# Nanobody mutations against a Campylobacterota type II secretion system protein

The target was a type II secretion system protein from Campylobacterota.

Target sequence: MHRQAILTQLGYSVSENTIAQLERVIANTVGFEHIEKHLITLHDALKPLHSFVALSSNKDYFKIKNEAHGDELIDEVNAIIAKWAEKYKVTLEKVPNKHTYYVIAYK

Starting nanobody (numbered sequentially along the chain): QLQLVESGGGLVQAGGSLRLSCTASGSTNAFGWFRQGPGKEREFVAVISGDGSHTYYVDSVKGRFTISRDNAKNTLYLQMNSLKSEDTAVYYCAANRAQPDRLHTYWGKGTRVTVSS

Folding the sequences together gives this model.
Amino acid sequence: MHRQAILTQLGYSVSENTIAQLERVIANTVGFEHIEKHLITLHDALKPLHSFVALSSNKDYFKIKNEAHGDELIDEVNAIIAKWAEKYKVTLEKVPNKHTYYVIAYK
Amino acid sequence: QLQLVESGGGLVQAGGSLRLSCTASGSTNAFGWFRQGPGKEREFVAVISGDGSHTYYVDSVKGRFTISRDNAKNTLYLQMNSLKSEDTAVYYCAANRAQPDRLHTYWGKGTRVTVSS
Repeated sequence: MHRQAILTQLGYSVSENTIAQLERVIANTVGFEHIEKHLITLHDALKPLHSFVALSSNKDYFKIKNEAHGDELIDEVNAIIAKWAEKYKVTLEKVPNKHTYYVIAYK
Repeated sequence: QLQLVESGGGLVQAGGSLRLSCTASGSTNAFGWFRQGPGKEREFVAVISGDGSHTYYVDSVKGRFTISRDNAKNTLYLQMNSLKSEDTAVYYCAANRAQPDRLHTYWGKGTRVTVSS
């Protein structure tokens, strides 16, 4: 039930495959119980800025994708993400040469 | 209840090496190392995924520390090379274990590492 709510809030169809993917991603994220609410809130705050939280099947982590339009808005969204991670003590790994961040752990 | 027990801490000269171990009382999902230096908040050091396929490190330890796991022994390792005084800390092991209705993170009691100049 809880897993279905997370998938729906992130815009995913609920299926055996998406539940299994979410389970792997959650299990890989040390301290996720301290991150979950804040990650969903971030997702909702980023949507008007063409940015969002997603599942990465390749790495089995949550990722934050900054797809804001234009360099100024890209910088603004990167700053929002950095401040969010500092405030909620989330460890991020930025993908080189992309505006994408993996959500690694609570610290 | 999952129990985590760290070992391998001690006093070491700068430039030296130590290997930390953490034994879990059962299987885990992600496994990781954290540390808390004198007067500092606890910080992330390294994490390894449940199957061992993905590792991540804080920038300050990249190239010097290596995380690994032996799932047959429910044991996590941290090989620490080229140690610096700023690596002085209590090192904590942490592990996830997912439940059908929740996730829970378990923590060890820590092992002290002191790096002298």

Every structure and binding outcome here was computed, not measured.

## Step 1: Val47Tyr/Thr105Asn

In the starting design, the first template, binder Val47 grazed target Val30, Tyr61 and Ile104, while Thr105 hydrogen-bonded to the target's Gly31 backbone and Glu33. The predicted verdict on Val47Tyr/Thr105Asn was strongly detrimental.

The variant could not be placed reliably on the target. Tyrosine may have been too bulky, or asparagine may have missed threonine's hydrogen-bond geometry.

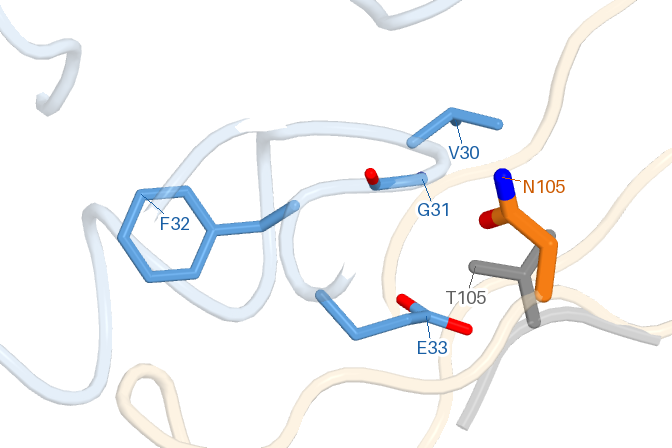
Thr105Asn overlaid on the earlier pose near target Gly31 and Glu33, with the old side chain gray, the new one orange and target residues blue. Only one of the repeated predictions is pictured each time, with dashes for its possible hydrogen bonds; the text follows the consensus of the predictions, so the two can differ.

## Step 2: Ala98Ile/Leu103Trp

Binder Ala98 had no consistent contact, and Leu103 rested on target Ile26 and Phe32. With Ala98Ile/Leu103Trp in place, the target was predicted to be engaged far better, and this variant became the template.

Ile98 packed against target Glu23, Ile26 and Ala27. Trp103 kept leucine's partners, reached target His2, Arg3, Ile6 and Glu33, and hydrogen-bonded to Glu36. The backbone of binder Pro100 also bonded to target Arg3. Covering more of these helices probably helped, though neither mutation was tested alone.

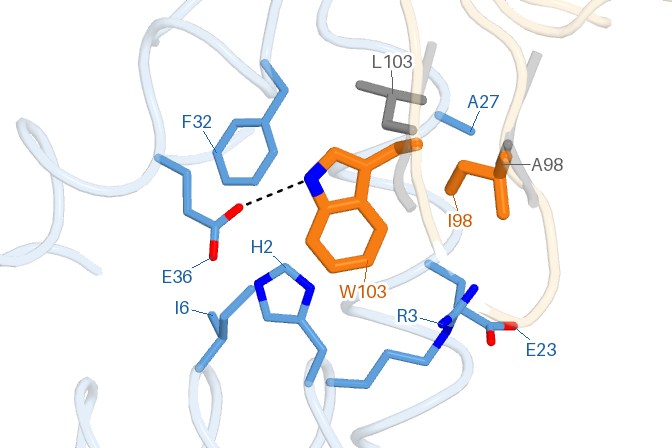
Leu103Trp and Ala98Ile with target His2, Arg3, Ile6, Glu23, Ala27, Phe32 and Glu36.

## Step 3: His54Leu/His104Gly

Binder His54 hydrogen-bonded to the target's Lys59 backbone and lay against Lys59 and Tyr61, while His104 bonded to target Glu33. There was reason to expect that His54Leu/His104Gly left binding about the same, so the template stayed.

Both new residues made only glancing contact, and binder Trp103 lost its bond to target Glu36. These hydrogen bonds apparently added little overall, perhaps because water could replace them.

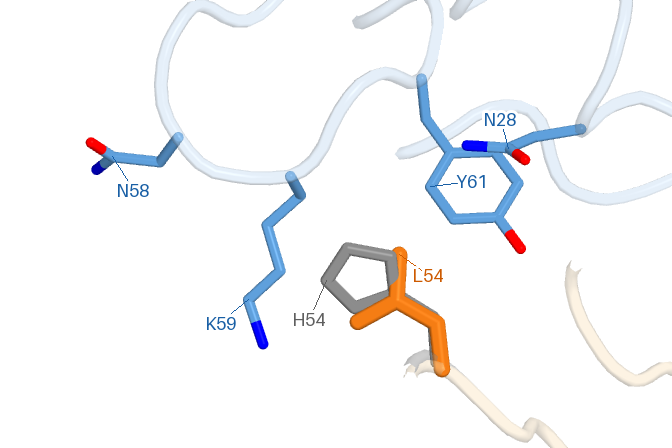
His54Leu beside target Asn28, Asn58, Lys59 and Tyr61.

## Step 4: Ser49Asn/Trp103Gly

Binder Ser49 brushed target Asn28, while Trp103 covered the patch around target Ile6, Ile26 and Phe32. On this prediction, Ser49Asn/Trp103Gly would make binding little different, and it was not kept.

Asn49 remained marginal. Gly103 made a backbone-to-backbone bond with target Glu33, binder Pro100 settled onto target Ile26 and Ala27, and binder Asp101 bonded through its backbone to target Arg3. The loop seemingly rearranged to compensate for the missing ring.

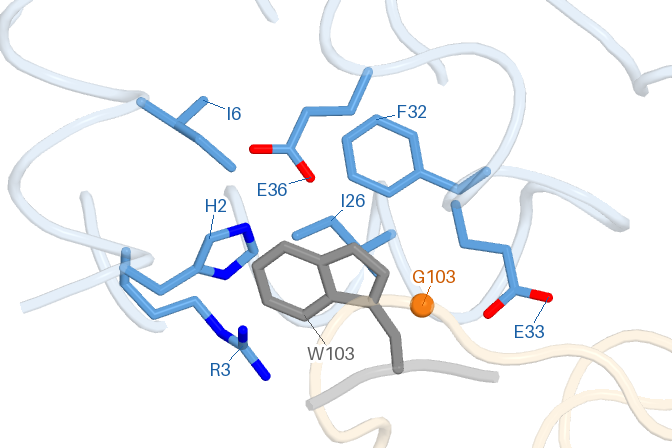
Trp103Gly among target His2, Arg3, Ile6, Ile26, Phe32, Glu33 and Glu36.

## Step 5: Val47Ile

In the template, binder Val47 sat against target Val30. In this model, Val47Ile appeared to leave the nanobody worse at binding.

Ile47 still touched target Val30, but binder Phe44, His54 and Ile98 lost contacts with target Ala105, the Lys59 backbone and Ala27, respectively. Such scattered losses suggested that the extra carbon nudged the whole binder out of position.

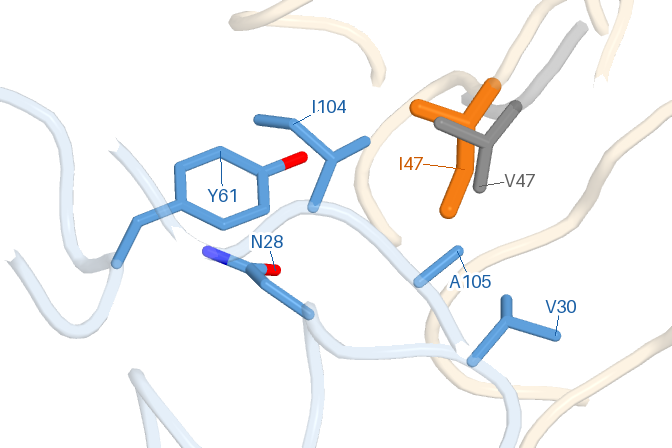
Val47Ile with target Val30, Tyr61, Ile104 and Ala105.

## Step 6: His54Lys/Asn96Ser

Binder His54 contacted target Lys59 and Tyr61. Binder Asn96 hydrogen-bonded to the target backbone at Ile26, Ala27 and Thr29 and touched Val30. The computed verdict on His54Lys/Asn96Ser was inconsequential, leaving the template unchanged.

Lys54 formed a salt bridge with target Asp60, while the shorter Ser96 retained only the bond to target Ala27. A gain at one site may have offset a loss at the other.

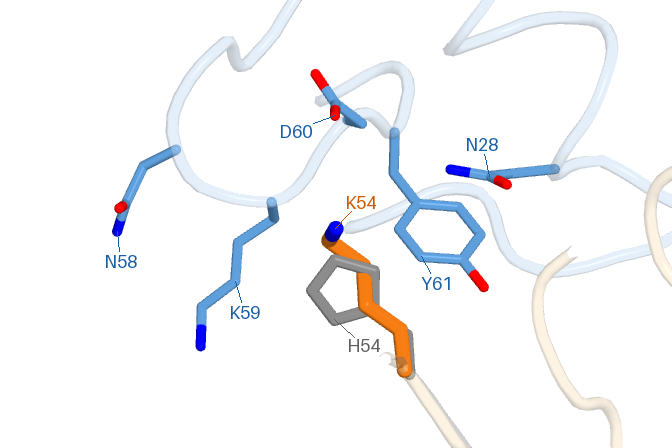
His54Lys near target Lys59, Asp60 and Tyr61.

## Step 7: His54Tyr/Ile98Pro

Binder His54 met target Lys59 and Tyr61, and Ile98 lay along target Glu23, Ile26 and Ala27. With His54Tyr/Ile98Pro in place, modelled engagement was far worse than the template's.

Tyr54 bonded to the target's Asn58 backbone, but Pro98 only skimmed target Arg3 and Glu23. Binder Trp103 and His104 also lost their bonds to target Glu36 and Glu33. Since position 54 had tolerated other residues, proline was the likelier cause, removing packing while constraining the loop.

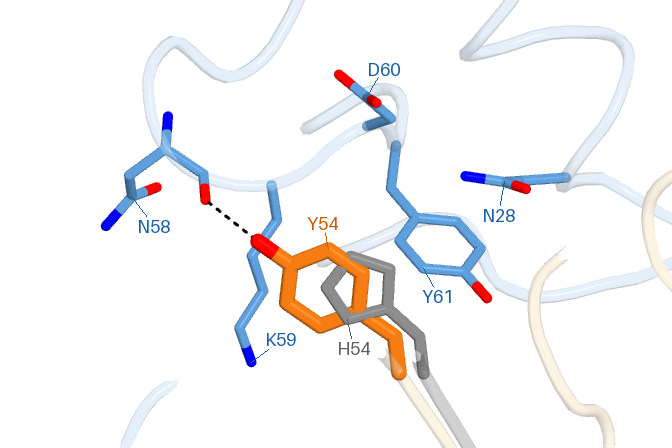
His54Tyr near target Asn58, Lys59 and Tyr61.

## Step 8: Gly50His/Pro100Asp

Binder Gly50 hardly reached target Asn28, and the Pro100 backbone bonded to target Arg3. There was reason to expect much weaker binding from Gly50His/Pro100Asp.

His50 gained nothing, and Asp100 had no lasting contact. Although binder Asp101 formed a salt bridge with target Arg3, binder Ile98 came off the target helix. Disruption of that loop was a plausible cause, but losing glycine at 50 could also have mattered.

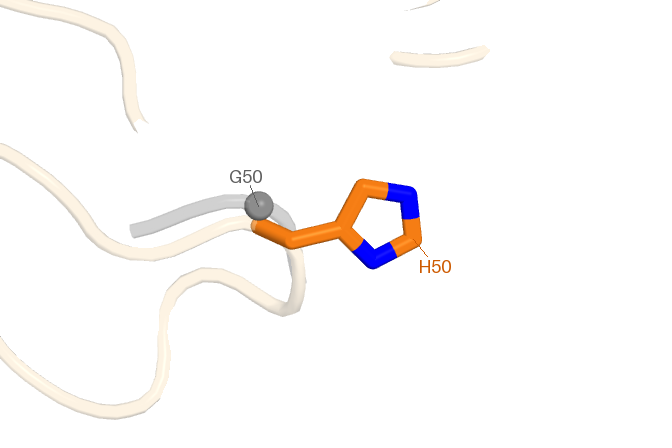
Gly50His, with no target residue close enough to be drawn.

## Step 9: His104Phe

Binder His104 leaned on target Glu33 and hydrogen-bonded to it. On this prediction, His104Phe would make binding far weaker.

No dependable bound arrangement emerged. The lost hydrogen bond seemed insufficient as an explanation, because glycine had been tolerated here in step 3. More likely, a larger nonpolar ring fitted badly beside the glutamate's charge.

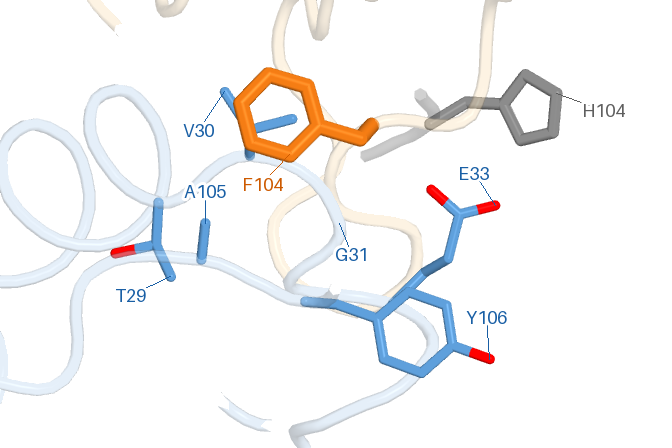
His104Phe overlaid on the earlier pose near target Gly31, Glu33 and Tyr106.

## Step 10: Ala30Val

Binder Ala30 shared a backbone hydrogen bond with target Ala27 and touched Asn28. In this model, Ala30Val appeared to leave the nanobody much worse at binding.

The valine kept that bond and packed against the target's Ala27, Asn28 and Val30. Elsewhere, however, binder His54, Asn96 and Ile98 all lost contacts. The branched side chain probably acted as a wedge where the backbones came close.

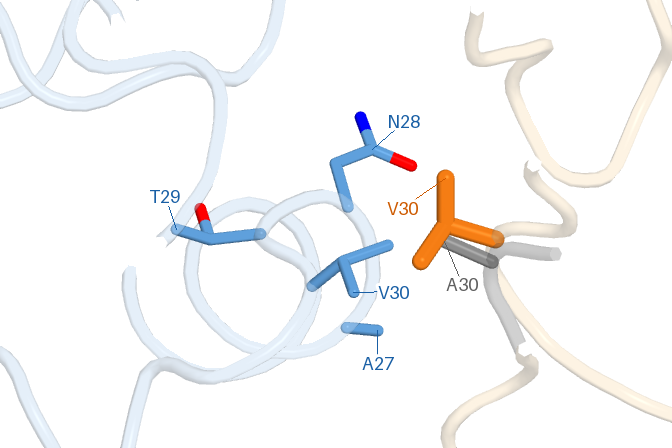
Binder Ala30Val against target Ala27, Asn28, Thr29 and Val30.

## Step 11: Phe31Met

Binder Phe31 made only faint contact with target Val30. The predicted verdict on Phe31Met was beneficial, and the mutation joined the template.

Met31 touched the same residue just as faintly, so the contacts did not explain the gain. A flexible side chain might have eased packing within the nanobody.

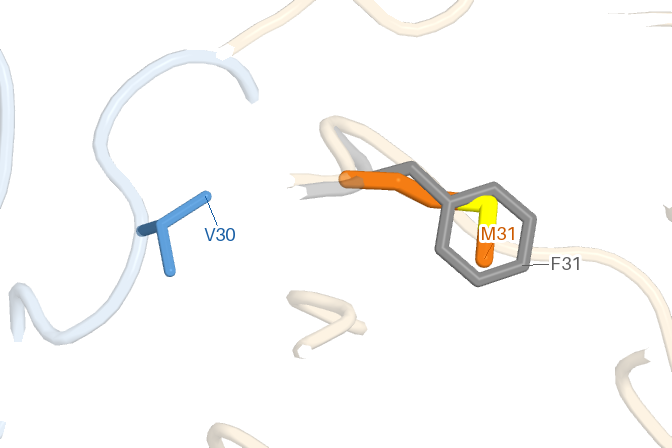
Phe31Met beside target Val30.

## Step 12: Asn96Gly/Pro100Gln

Binder Asn96 held the target backbone at Ile26, Ala27 and Thr29, and the Pro100 backbone bonded to target Arg3. With Asn96Gly/Pro100Gln in place, predicted engagement fell far below the template's.

The variant had no trustworthy pose. Unlike the serine in step 6, glycine offered no side chain to bond with the end of the target helix, a plausible cause that could not be separated from Gln100.

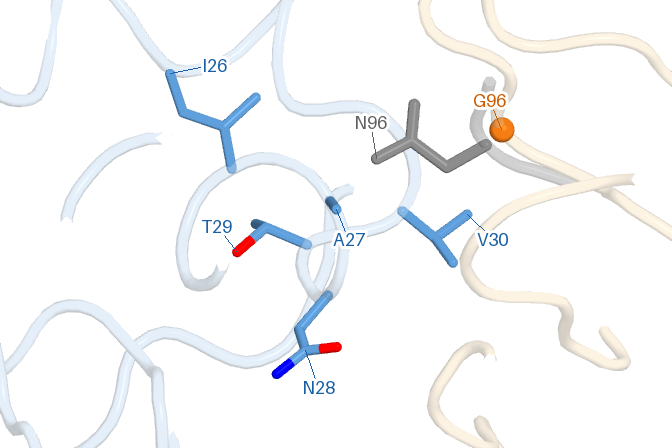
Asn96Gly with target Ile26, Ala27, Asn28, Thr29 and Val30.

## Step 13: Ser49Gln/Tyr56Leu

Binder Ser49 grazed target Asn28, while Tyr56 rested on target Tyr61, Glu93 and Ile104. Ser49Gln/Tyr56Leu was expected to make binding neither appreciably stronger nor weaker, and was not carried forward.

Gln49 packed against target Asn28 and bonded to the Lys59 backbone. Leu56 lost target Glu93 but kept Tyr61 and Ile104, suggesting that nonpolar contact was this position's main contribution.

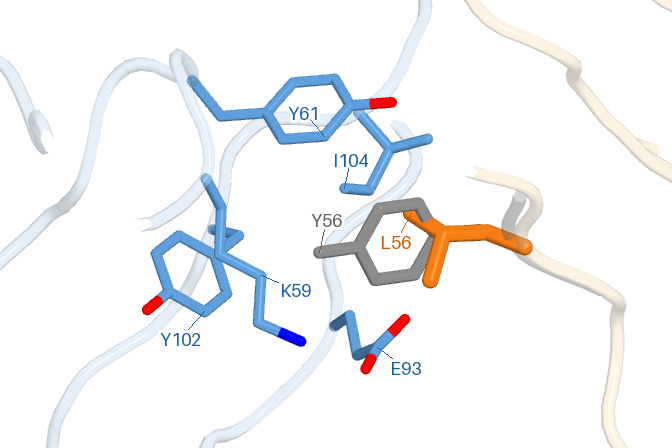
Tyr56Leu with target Tyr61, Glu93 and Ile104.

## Step 14: Val47Ser/His54Trp

Binder Val47 lightly touched target Val30, Tyr61 and Ile104, and His54 bonded to the target's Lys59 backbone. On this prediction, Val47Ser/His54Trp would make essentially no difference to binding, so the template stood.

Ser47 just reached target Ile104. Trp54 kept the backbone bond and spread over target Asn58, Lys59 and Tyr61. Position 47 seemed to accept shrinking more readily than growth, although the tryptophan could have masked a cost.

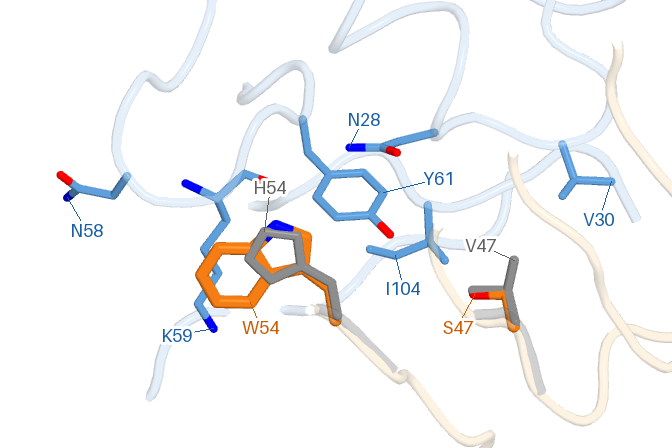
His54Trp and Val47Ser with target Val30, Asn58, Lys59, Tyr61 and Ile104.

## Step 15: Gly32Leu/Trp103Thr

Binder Gly32 had no regular target partner, while Trp103 spanned the helical patch and bonded to target Glu36. In this model, Gly32Leu/Trp103Thr appeared to leave binding far worse.

Thr103 retained only target Ile26. Leu32 reached target Val30, which binder Phe34 no longer touched. Because losing tryptophan had been tolerated in step 4, crowding by leucine was a reasonable suspect, though threonine may also have prevented the loop adjustment seen with glycine.

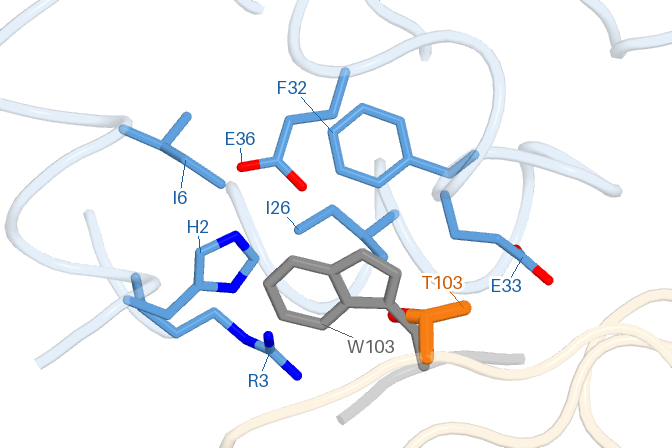
Trp103Thr among target Arg3, Ile6, Ile26, Phe32 and Glu36.

## Step 16: Tyr56Ile

Binder Tyr56 lay across target Tyr61, Glu93 and Ile104. The computed verdict on Tyr56Ile was inconsequential, and tyrosine stayed.

Like leucine, Ile56 kept target Tyr61 and Ile104, while contact with target Ala105 passed from binder Phe44 to Phe34. An aliphatic side chain apparently covered this sheet surface about as well as a ring.

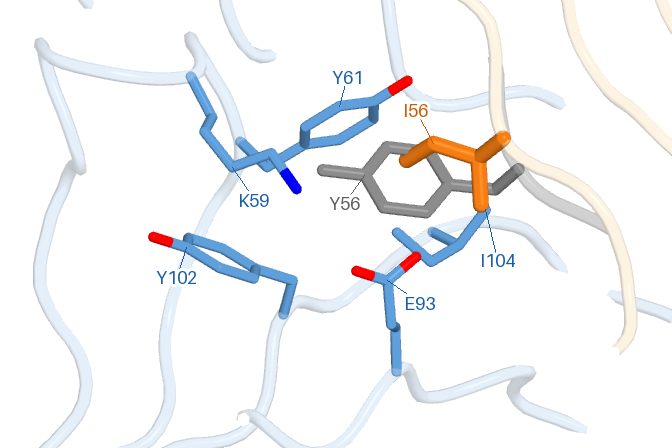
Tyr56Ile with target Tyr61, Glu93 and Ile104.

## Step 17: His54Thr/Pro100Gly

Binder His54 bonded to the target's Lys59 backbone, and Pro100 used its own backbone to reach target Arg3. With His54Thr/Pro100Gly in place, the target was predicted to be engaged better, making this the new template.

Thr54 only brushed target Tyr61. Gly100 kept the Arg3 bond, and although binder Gln99 lost its own, binder Asp101 gained hydrogen bonds with target His2. Binder Phe34 also picked up target Ala105. Glycine's flexibility may have let the loop fit the target's N-terminus, but neither mutation was isolated.

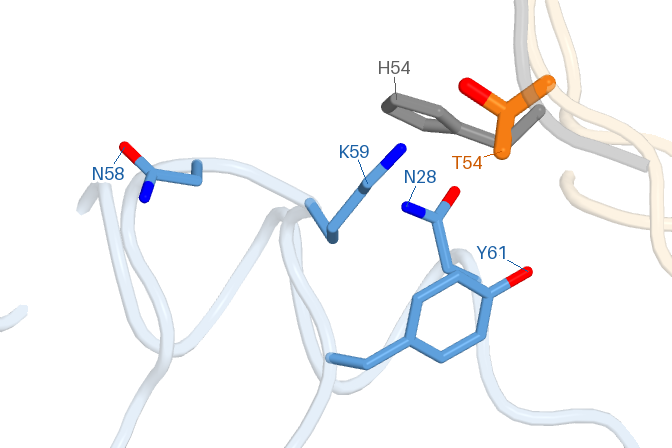
His54Thr near target Asn28, Asn58, Lys59 and Tyr61.

## Step 18: Ser49Leu/Gly100Asp

Binder Ser49 skimmed target Asn28, and the Gly100 backbone bonded to target Arg3. There was reason to expect that Ser49Leu/Gly100Asp made binding much weaker.

Leu49 packed against target Asn28, but Asp100 found no stable partner, and binder Asp101 lost its backbone bond to target His2. As in step 8, aspartate seemed to unsettle the loop despite the nearby arginine, though both tests included another mutation.

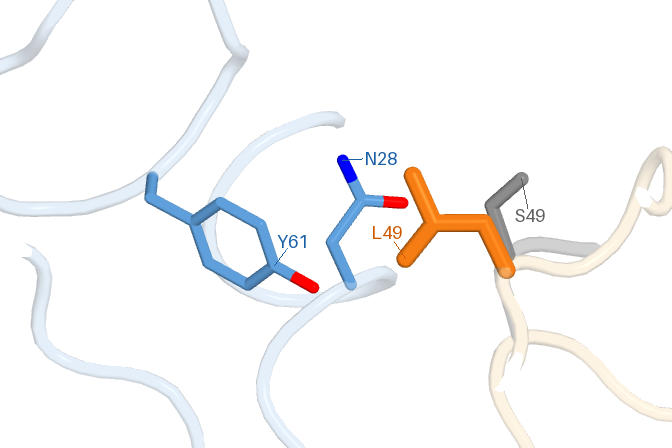
Ser49Leu beside target Asn28 and Tyr61.

## Step 19: Gly100Gln/Asp101Asn

Binder Gly100 bonded to target Arg3, while Asp101 hydrogen-bonded to target His2 and formed a salt bridge with Arg3. On this prediction, Gly100Gln/Asp101Asn would make binding weaker.

Gln100 preserved the backbone bond, but Asn101 was left with only a hydrogen bond to target Arg3. Losing the charge pair and the His2 contacts probably hurt, and replacing glycine may have contributed.

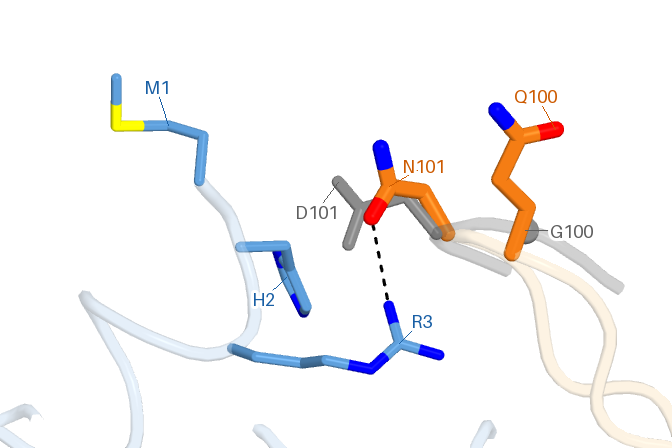
Asp101Asn and Gly100Gln with target Met1, His2 and Arg3.

## The final design and what the predictions favored

The best design came from step 17 and carried Phe31Met/His54Thr/Ala98Ile/Pro100Gly/Leu103Trp. It was predicted to bind far better than the start, with a confidently modelled interface.

Final sequence: QLQLVESGGGLVQAGGSLRLSCTASGSTNAMGWFRQGPGKEREFVAVISGDGSTTYYVDSVKGRFTISRDNAKNTLYLQMNSLKSEDTAVYYCAANRIQGDRWHTYWGKGTRVTVSS

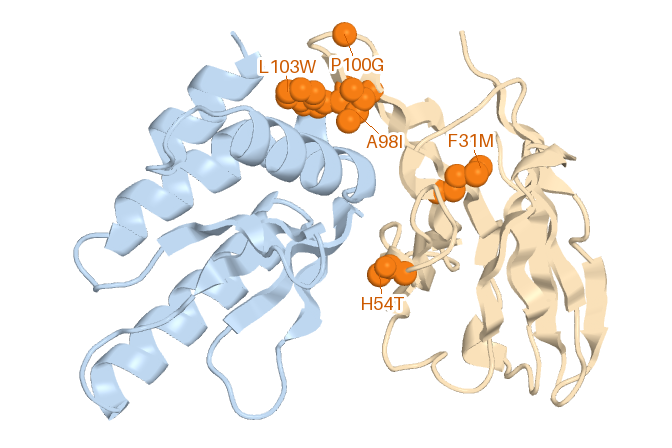
The final complex, with the target pale blue, the binder pale orange and side chains that differ from the start as orange spheres.

The predictions favored a long binder loop that combined nonpolar cover of the target helices with well-placed polar groups. Ile98 and Trp103 covered the area around target Ile26, although one variant managed with glycine at 103. Binder Asn96 bonded to the target backbone at Ile26, Ala27 and Thr29, while His104 and Thr105 met target Glu33. Flexible Gly100 and acidic Asp101 suited target His2 and Arg3.

Outside that loop, binder Phe34 and Phe44 covered the surface around target Val30, Ile104 and Ala105, and binder Glu41 and Lys62 paired with target Lys89 and Glu93, though none of these was varied. Binder position 56 accepted tyrosine, leucine or isoleucine, position 54 was broadly tolerant, and methionine was preferred to phenylalanine at 31.

The predictions most clearly disfavored extra bulk at binder positions 30 and 47 and phenylalanine at 104. On the weaker evidence of paired mutations, they also argued against Leu32, Gly96, Pro98, Asp100 and Asn101 in the binder. A larger side chain that added local contacts was a poor trade when it loosened the rest of the modelled interface.